The target is a Replication factor C C-terminal domain-containing protein from Platyhelminthes.

Target sequence: MVTSENVFKVCDEPHPMLVKQLLDECVKGQLSAAHKILRHLWTLGYSAEDILSILFRVLKNHPMEEYIKLEFLREVGLVHLRVAEGLGTHLQLAGLVARLCKVVLPGSAV

Starting nanobody binder, numbered sequentially along the chain: QVQLVESGGGLVQPGRSLRLSCAASGYTISDYPIAWYRQAPGKQRELVASILGNGRIYYADSVKGRFTISRDNGKNTVYLQMNSLKPEDTAVYYCNVYYRDYWGQGTQVTVSS

Computed backbone of the complex, before any changes:
């Protein structure tokens, strides 16, 4: 019998719902709420690469304005490159979340 | 109440230029992400150009090099300068401001000889 716990263990991926929630807060420009979710993913032990991989997959199919999605995909790709080059730190993901929020906020607000 | 009003459309010959305007009232649109879309009869609406909160500008491949998006914060207005117009640019053009789901009624652009 396959349980939800067994599926997560086999896949070794962040729970998609948490990553969808993170993206939802970024789309709303809610920096503080997005950071809280990111920290939660860190306490669960997920690597920066794991989080970015799922974020990219969720983002491609997320219902959002195309012109915002295009820029989000660009930002995620740039951070993914930096992480692949060995710069995979918590700071990189925190910076990503801030930059995603900045895409949708008025420039004067950030 | 917030309103977006597009203007500047018309009937023009191929190779000519038009400048579309999107004027807002009821709130300040400067610094918010703004986009121009177009929809030809029987086709899906497509993104033409955008300016994001971080200042980045996007153009669809079909208009890159011919169209220029800009904004004038002093006039609370966004522009789309359309040069070297082609018949395939014929459509109703709409502007959109992020977060508000604000759309104008559109302005018709018709390019034909």
């Amino acid at each position: 019998m396959v349980t939800s716990e067994n599926v997560f263990k086999v896949c070794d991926e962040p729970h998609p719902m948490l990553v969808k929630q993170l993206l939802d807060e970024c789309v709303k420009g809610q920096l503080s709420a997005a950071h809280k979710i990111l920290r939660h993913l860190w306490t669960l032990g997920y690597s920066a690469e794991d989080i970015l991989s799922i974020l990219f997959r969720v983002l491609k199919n997320h219902p959002m304005e195309e012109y915002i999605k295009l820029e989000f995909l660009r930002e995620v790709g740039l951070v993914h490159l930096r992480v692949a080059e060995g710069l995979g730190t918590h700071l990189q993901l925190a910076g990503l979340v801030a930059r995603l929020c900045k895409v949708v906020l008025p420039g004067s607000a950030v | 109440q917030v309103q977006l009003v597009e203007s500047g459309g018309g009937l023009v010959q191929p190779g000519r230029s038009l400048r579309l305007s999107c004027a807002a009232s009821g709130y300040t649109i400067s610094d918010y992400p703004i986009a121009w879309y177009r929809q030809a009869p029987g086709k899906q609406r497509e993104l033409v150009a955008s300016i994001l909160g971080n200042g980045r500008i996007y153009y669809a491949d079909s208009v890159k090099g011919r169209f220029t998006i800009s904004r004038d914060n002093g006039k609370n207005t966004v522009y789309l300068q359309m040069n070297s117009l082609k018949p395939e640019d014929t459509a109703v053009y709409y502007c959109n401001v992020y977060y508000r789901d604000y759309w104008g009624q559109g302005t018709q652009v018709t390019v034909s000889s």

All structures are computed, and every difference in binding reflects how a prediction model rates the interface rather than a measurement.

## Mutant 1: Y58F

The binder's Y58, in CDR2, rests against target L70. With Y58F on the binder, predicted binding is level with the starting design. Phenylalanine keeps the contact, which suggests that the hydroxyl adds little here. The starting design remains the parent sequence, the best so far, on which each new mutant is built and against which it is judged.

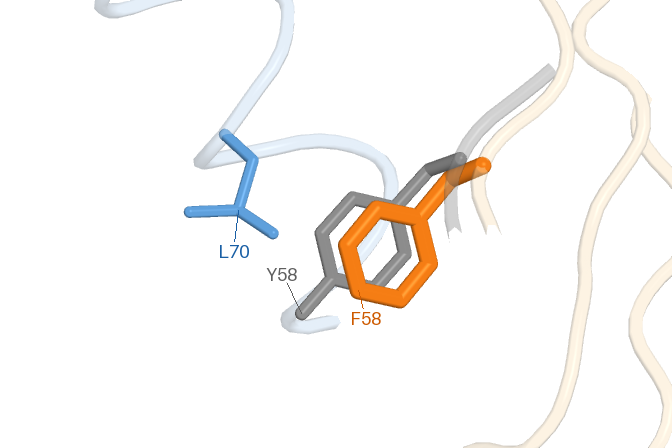
Y58F beside target L70, with the old side chain in gray, the new one in orange and target residues in blue. The close-ups each come from a single predicted structure, whose polar contacts are dashed; the text counts only contacts that most of the models share.

## Mutant 2: Y27R + Y32W

In CDR1, Y27 has no lasting contact with the target, while Y32 lies against target P106. As long as Y27R + Y32W is included, the binder is predicted to outbind the parent sequence. W32 spreads across target V104, L105 and P106, and binder D31 gains a hydrogen bond to the backbone of target S108. R27 makes no stable contact. The larger ring plausibly covers more of this nonpolar stretch, although neither change is tested alone. Both are carried forward.

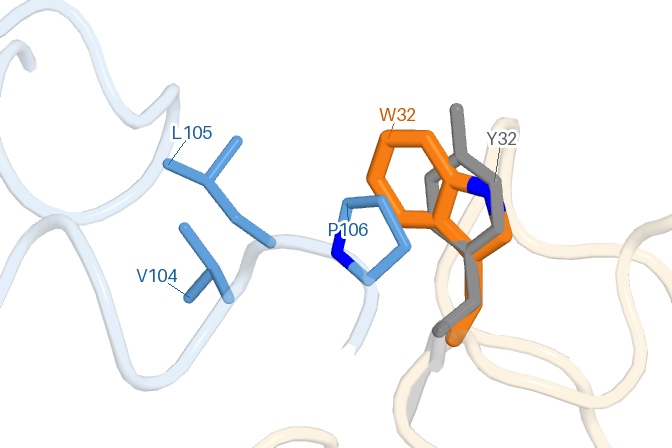
Y32W with target V104, L105 and P106.

## Mutant 3: S50G

The binder's S50, in CDR2, sits against target Y67. Due to S50G, the modelled interaction is undermined. Glycine only grazes Y67, and despite new contacts elsewhere, binder W32, P33 and Y37 lose their packing against target L105, I68 and Y67, respectively. Even a small side chain may help to seat the target's ring. Serine stays.

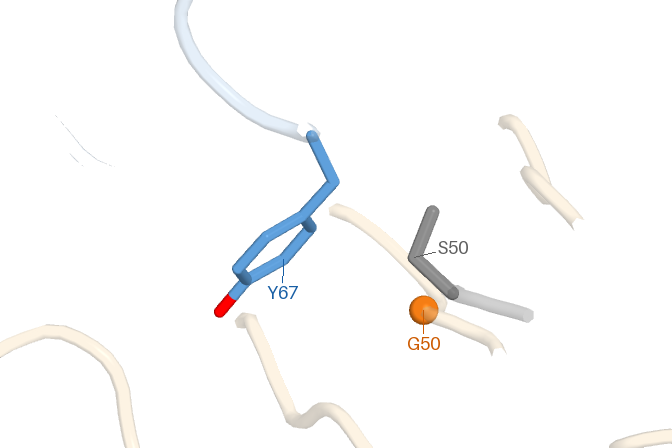
S50G beside target Y67.

## Mutant 4: V97I + Y98F

In CDR3, V97 only brushes target Y67. Its neighbour Y98 packs against target E65, I68 and V104, hydrogen-bonds to the backbone of target V27, and bonds to target Y67 through its own backbone. The V97I + Y98F mutant is predicted to be a much worse binder than the parent sequence, and the model cannot place it reliably. Losing the hydroxyl or adding bulk at position 97 could be responsible. Neither change is kept.

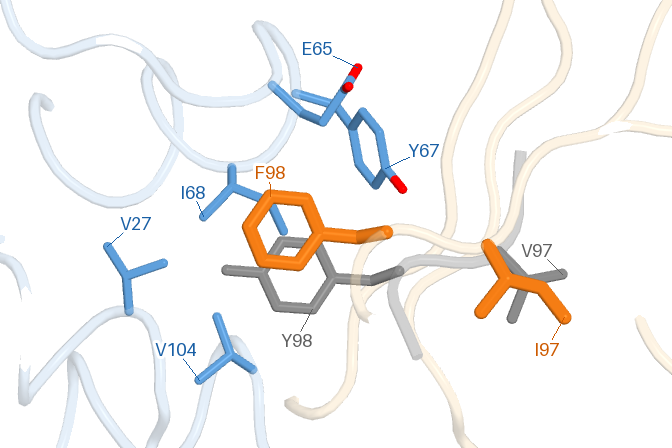
V97I + Y98F with target V27, E65, Y67, I68 and V104.

## Mutant 5: Y98N

Here the binder's Y98, which spans target V27, E65, I68 and V104, is changed alone. With Y98N, binding drops sharply, according to the model. The binder shifts, N98 meets target P106 instead, and binder D31 loses its hold on target P106, G107 and S108. Asparagine can form hydrogen bonds but probably lacks the reach and nonpolar surface to replace the ring. Tyrosine is retained.

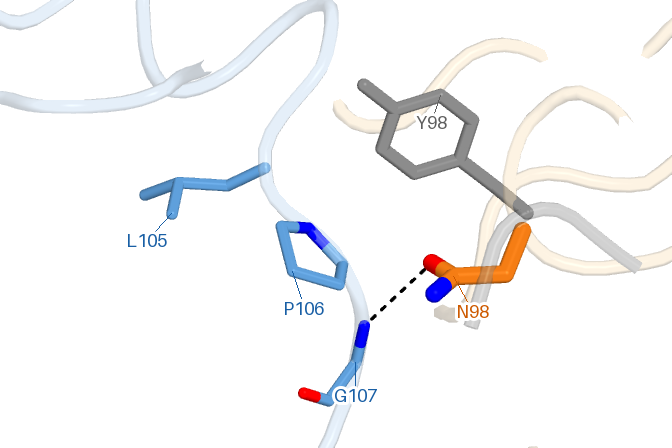
Y98N with target L105, P106 and G107, the two models superimposed.

## Mutant 6: P33L

The binder's P33, in CDR1, touches target I68 and V104. Placing P33L on the binder raises predicted binding above that of the parent sequence. Leucine keeps both contacts and adds target Y67. Binder Y58 also gains contacts with target Y67 and E71, while binder D31 lets go of target P106, G107 and S108. The longer side chain likely fills this hydrophobic patch more completely, and P33L joins the parent sequence.

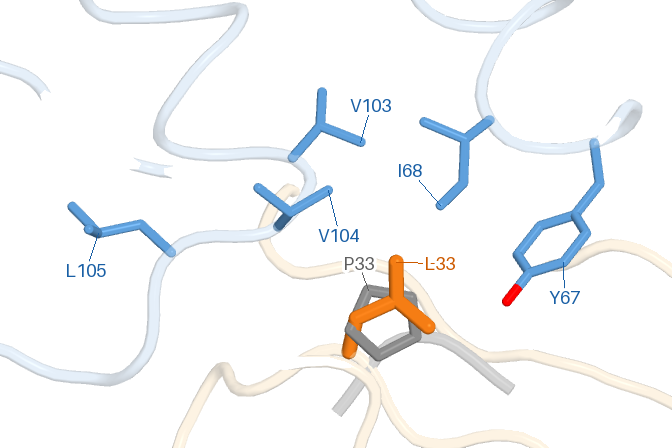
P33L with target Y67, I68, V103, V104 and L105.

## Mutant 7: Y99H

The binder's Y99, in CDR3, now makes only glancing contact with target V104. With Y99H included, the binder is expected to outperform the parent sequence. Histidine packs against target V27, K28, G107 and S108, hydrogen-bonding to S108 and to the backbone of V27. Binder D31 gains a salt bridge to target K102, and binder L33 a backbone hydrogen bond to target L105, although binder Y98 gives up its bond to V27 and binder Y58 leaves target E71. A compact ring that both donates and accepts hydrogen bonds seems to suit this polar edge. Y99H is carried forward.

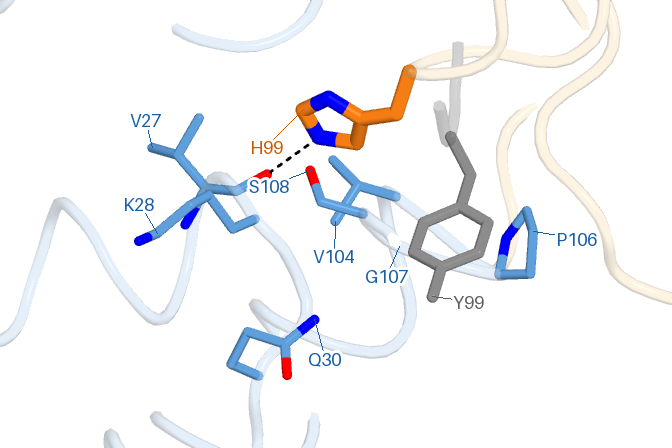
Y99H with target V27, K28, G107 and S108.

## Mutant 8: L33M

The binder's L33 lies against target I68 and V104, with its backbone bonded to that of target L105. Under L33M, the predicted interaction is undisturbed. Methionine preserves all of this and also touches target Y67, so either flexible hydrophobic side chain appears to serve. The parent sequence keeps leucine.

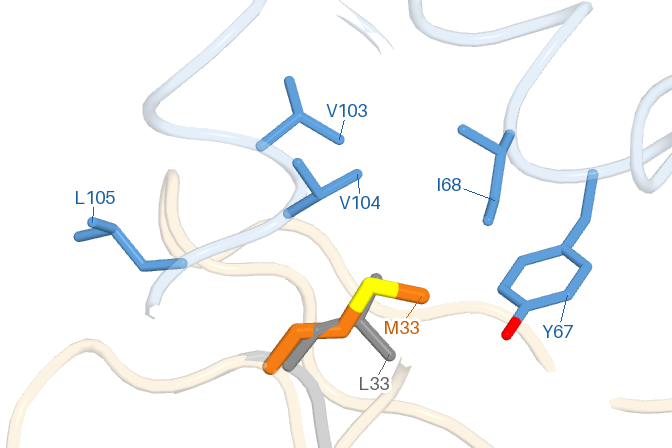
L33M with target Y67, I68, V103, V104 and L105.

## Mutant 9: L52S

The binder's L52, in CDR2, nestles among target Y67, E71 and V103. The L52S mutant is modelled as a far worse binder than the parent sequence. Serine scarcely reaches E71, the binder moves, and its L33 loses target I68 and V104. A small polar side chain probably leaves this largely nonpolar space unfilled. L52S is discarded.

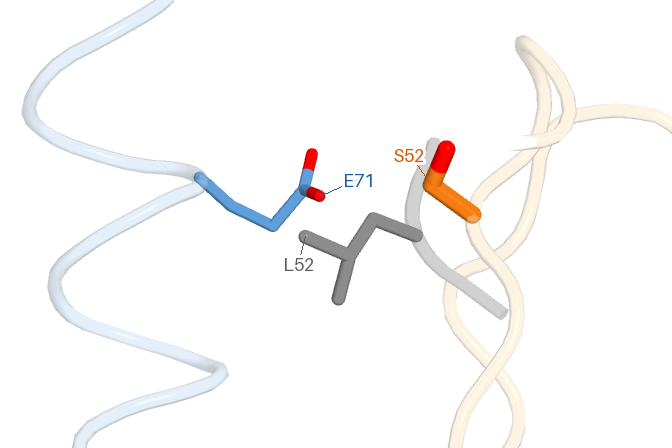
L52S beside target E71, the two models superimposed.

## Mutant 10: L52I

The same leucine, in contact with target Y67, E71 and V103, is exchanged for its isomer. With L52I, the model predicts a steep fall in binding and finds no dependable arrangement of the complex. There are thus no contacts to explain the result, but branching next to the backbone may fit poorly even at equal size. Leucine stays.

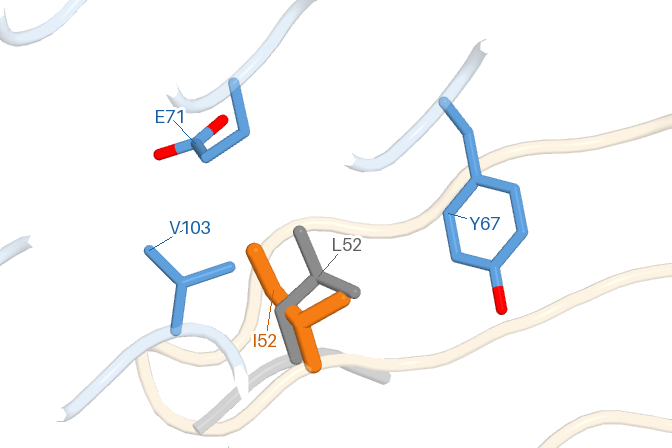
L52I with target Y67, E71 and V103.

## Mutant 11: L52D

Aspartate now replaces the binder's L52 between target Y67, E71 and V103. L52D on the binder takes predicted binding far below that of the parent sequence, and the docking is uncertain. A carboxylate would remove nonpolar surface and put negative charge beside target E71, both plausible penalties. The change is not adopted.

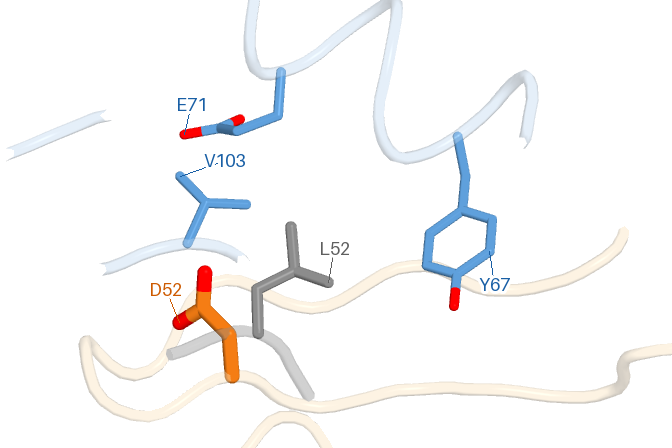
L52D overlaid on the parent complex, with target Y67, E71 and V103.

## Mutant 12: L52F

An aromatic ring takes the place of the binder's L52 against target Y67, E71 and V103. As long as it carries L52F, the binder is predicted to fall well short of the parent sequence. Phenylalanine retains these neighbours and adds target I68. However, binder D31 loses its salt bridge to target K102, binder L33 its packing with target V104, and binder G53 its backbone bond to target V103. The rigid ring may push the surrounding surfaces apart, and it is not kept.

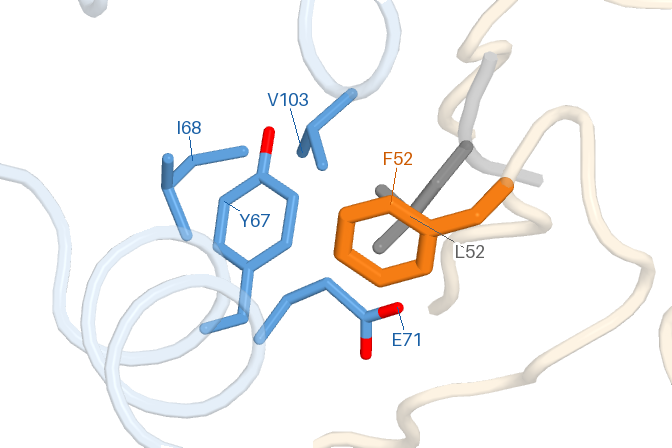
L52F with target Y67, I68, E71 and V103.

## Mutant 13: W32F + L52K

The binder's W32 covers target L105 and P106, and its L52 meets target Y67, E71 and V103. Due to W32F + L52K, the predicted interaction is severely undermined, with no trustworthy placement of the binder. Lysine might in principle pair with E71, but burying its charge could be costly, as could shrinking the ring at position 32. The effects cannot be separated, and both changes are dropped.

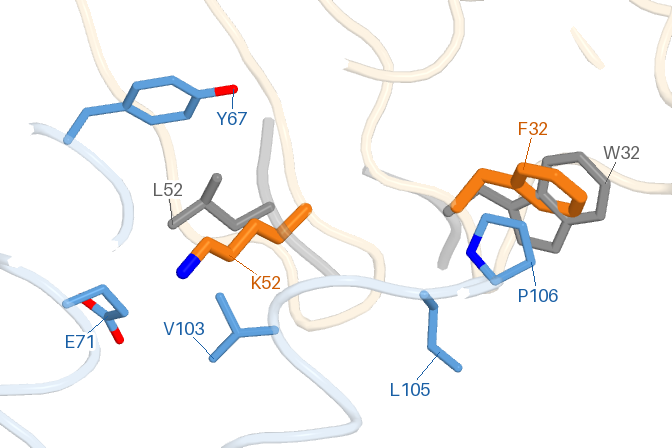
W32F + L52K overlaid on the parent complex, with target Y67, E71, V103, L105 and P106.

## Mutant 14: G53D

The binder's G53, in CDR2, forms a backbone-to-backbone hydrogen bond with target V103. The G53D mutant is expected to be a much poorer binder than the parent sequence. It docks differently, with D53 forming a salt bridge to target K36. The close backbone approach to V103 probably leaves no room for aspartate, or needs a conformation that glycine adopts more easily. Glycine remains.

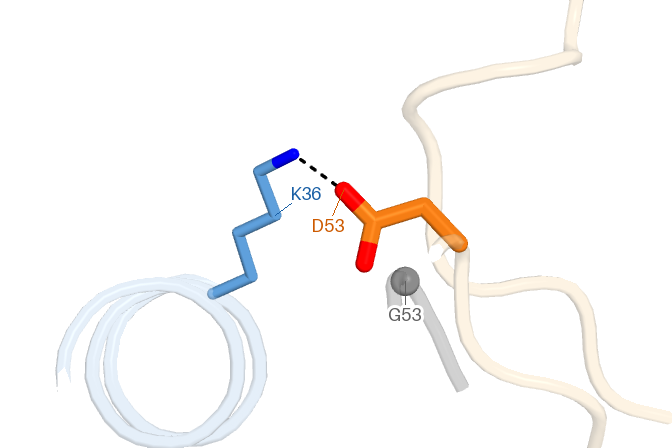
G53D beside target K36, the two models superimposed.

## Mutant 15: L52M + R100K

The binder's L52 contacts target Y67, E71 and V103, while its R100, in CDR3, hydrogen-bonds to the backbone of target G107. With L52M + R100K, binding holds steady in the model. Methionine keeps leucine's partners, and lysine bonds to the backbones of target S108 and V110 and packs against V110. Like leucine, methionine is nonpolar, flexible and unbranched near the backbone, which may explain its fit, though compensation by R100K cannot be excluded. The parent sequence is unchanged.

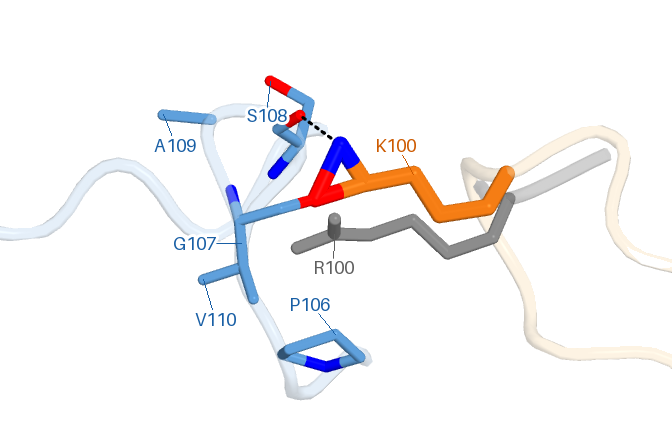
R100K with target P106, G107, S108, A109 and V110.

## Mutant 16: A35P + Y58R

The binder's A35, in CDR1, lightly touches target Y67, and its Y58 now packs against the same ring. With A35P + Y58R on the binder, predicted binding is lower than for the parent sequence. The new residues meet Y67 much as before, but binder L33, R56 and V97 lose packing with target I68, E71 and P106, respectively. Proline may distort its strand, or arginine may be a poorer partner for the ring. Neither is carried forward.

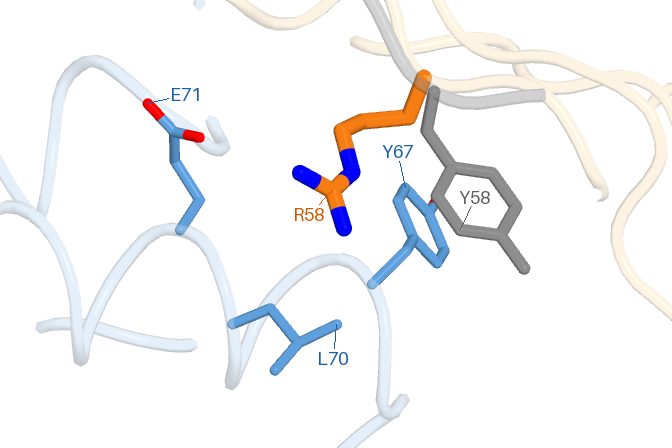
Y58R with target Y67, L70 and E71.

## Mutant 17: R56Y + R100L

The binder's R56, in CDR2, forms a salt bridge with target E71 and lies against target R74 despite their like charges. Binder R100 bonds to the backbone of target G107. With R56Y + R100L present, the binder is predicted to underperform the parent sequence by a wide margin, and no reliable complex emerges. Losing the salt bridge or the backbone bond may outweigh any relief of repulsion from R74. Both arginines stay.

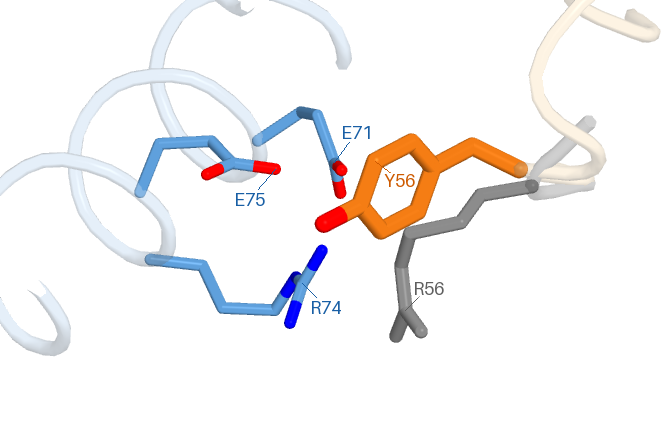
R56Y overlaid on the parent complex, with target E71, R74 and E75.

## Mutant 18: N54L + V97I

The binder's N54, in CDR2, hydrogen-bonds to target E71 and touches target V103, while its V97 now rests on target P106. Owing to N54L + V97I, the computed interaction is greatly weakened. The binder shifts, placing L54 against target E75, R99, K102 and V103 and leaving I97 without a persistent partner. Binder W32 loses target L105 and P106, and binder D31 its salt bridge. Leucine cannot hydrogen-bond to E71, a plausible cause, but V97I also appears in mutant 4 and may contribute to both losses. Neither change is retained.

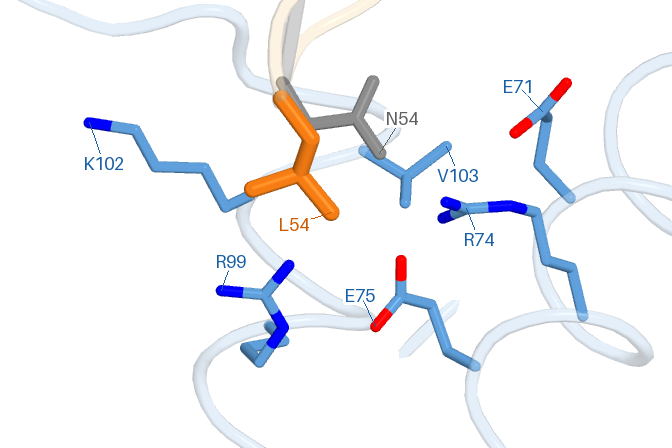
N54L with target E71, E75, R99, K102 and V103.

## The resulting design

The best design carries Y27R + Y32W + P33L + Y99H. It is predicted to bind far better than the starting nanobody, and its interface is modelled with confidence.

Final sequence: QVQLVESGGGLVQPGRSLRLSCAASGRTISDWLIAWYRQAPGKQRELVASILGNGRIYYADSVKGRFTISRDNGKNTVYLQMNSLKPEDTAVYYCNVYHRDYWGQGTQVTVSS

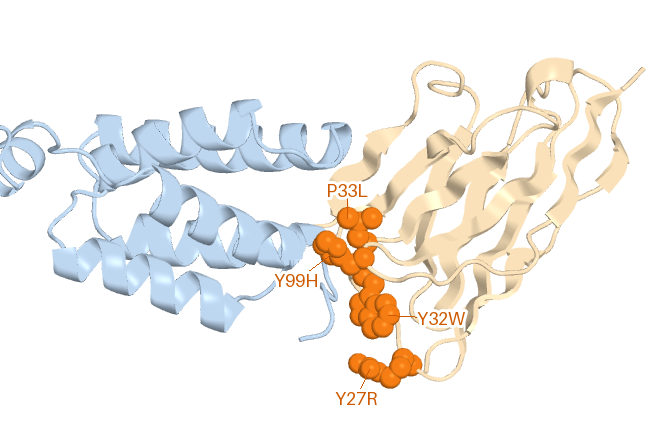
The final complex, with the target in pale blue, the binder in pale orange and side chains that differ from the start as orange spheres.

## What the target favors

The predictions favor close coverage of the nonpolar surface formed by target Y67, I68 and V103 to P106. On the binder, this means leucine or methionine at 33, tyrosine at 98 and, with the caveat that it arrives alongside Y27R, tryptophan at 32. Binder position 52 is especially selective: it favors leucine and appears to tolerate methionine. Serine at 50 and glycine at 53 preserve the fit against target Y67 and V103, while 58 accepts phenylalanine for tyrosine, at least in the starting design.

Around this core, the predictions favor polar binder residues. H99 links target V27 and S108, D31 pairs with target K102, N54 and R56 engage target E71, and arginine or lysine at 100 reaches the backbone of the target's tail. Of these, only H99 is supported by a single change.

The models disfavor small, charged, aromatic or beta-branched residues at binder position 52, glycine at 50, aspartate at 53 and asparagine at 98. V97I, proline at 35 and the removal of polar groups at 54, 56 or 100 also warrant caution, although each is seen only together with another change.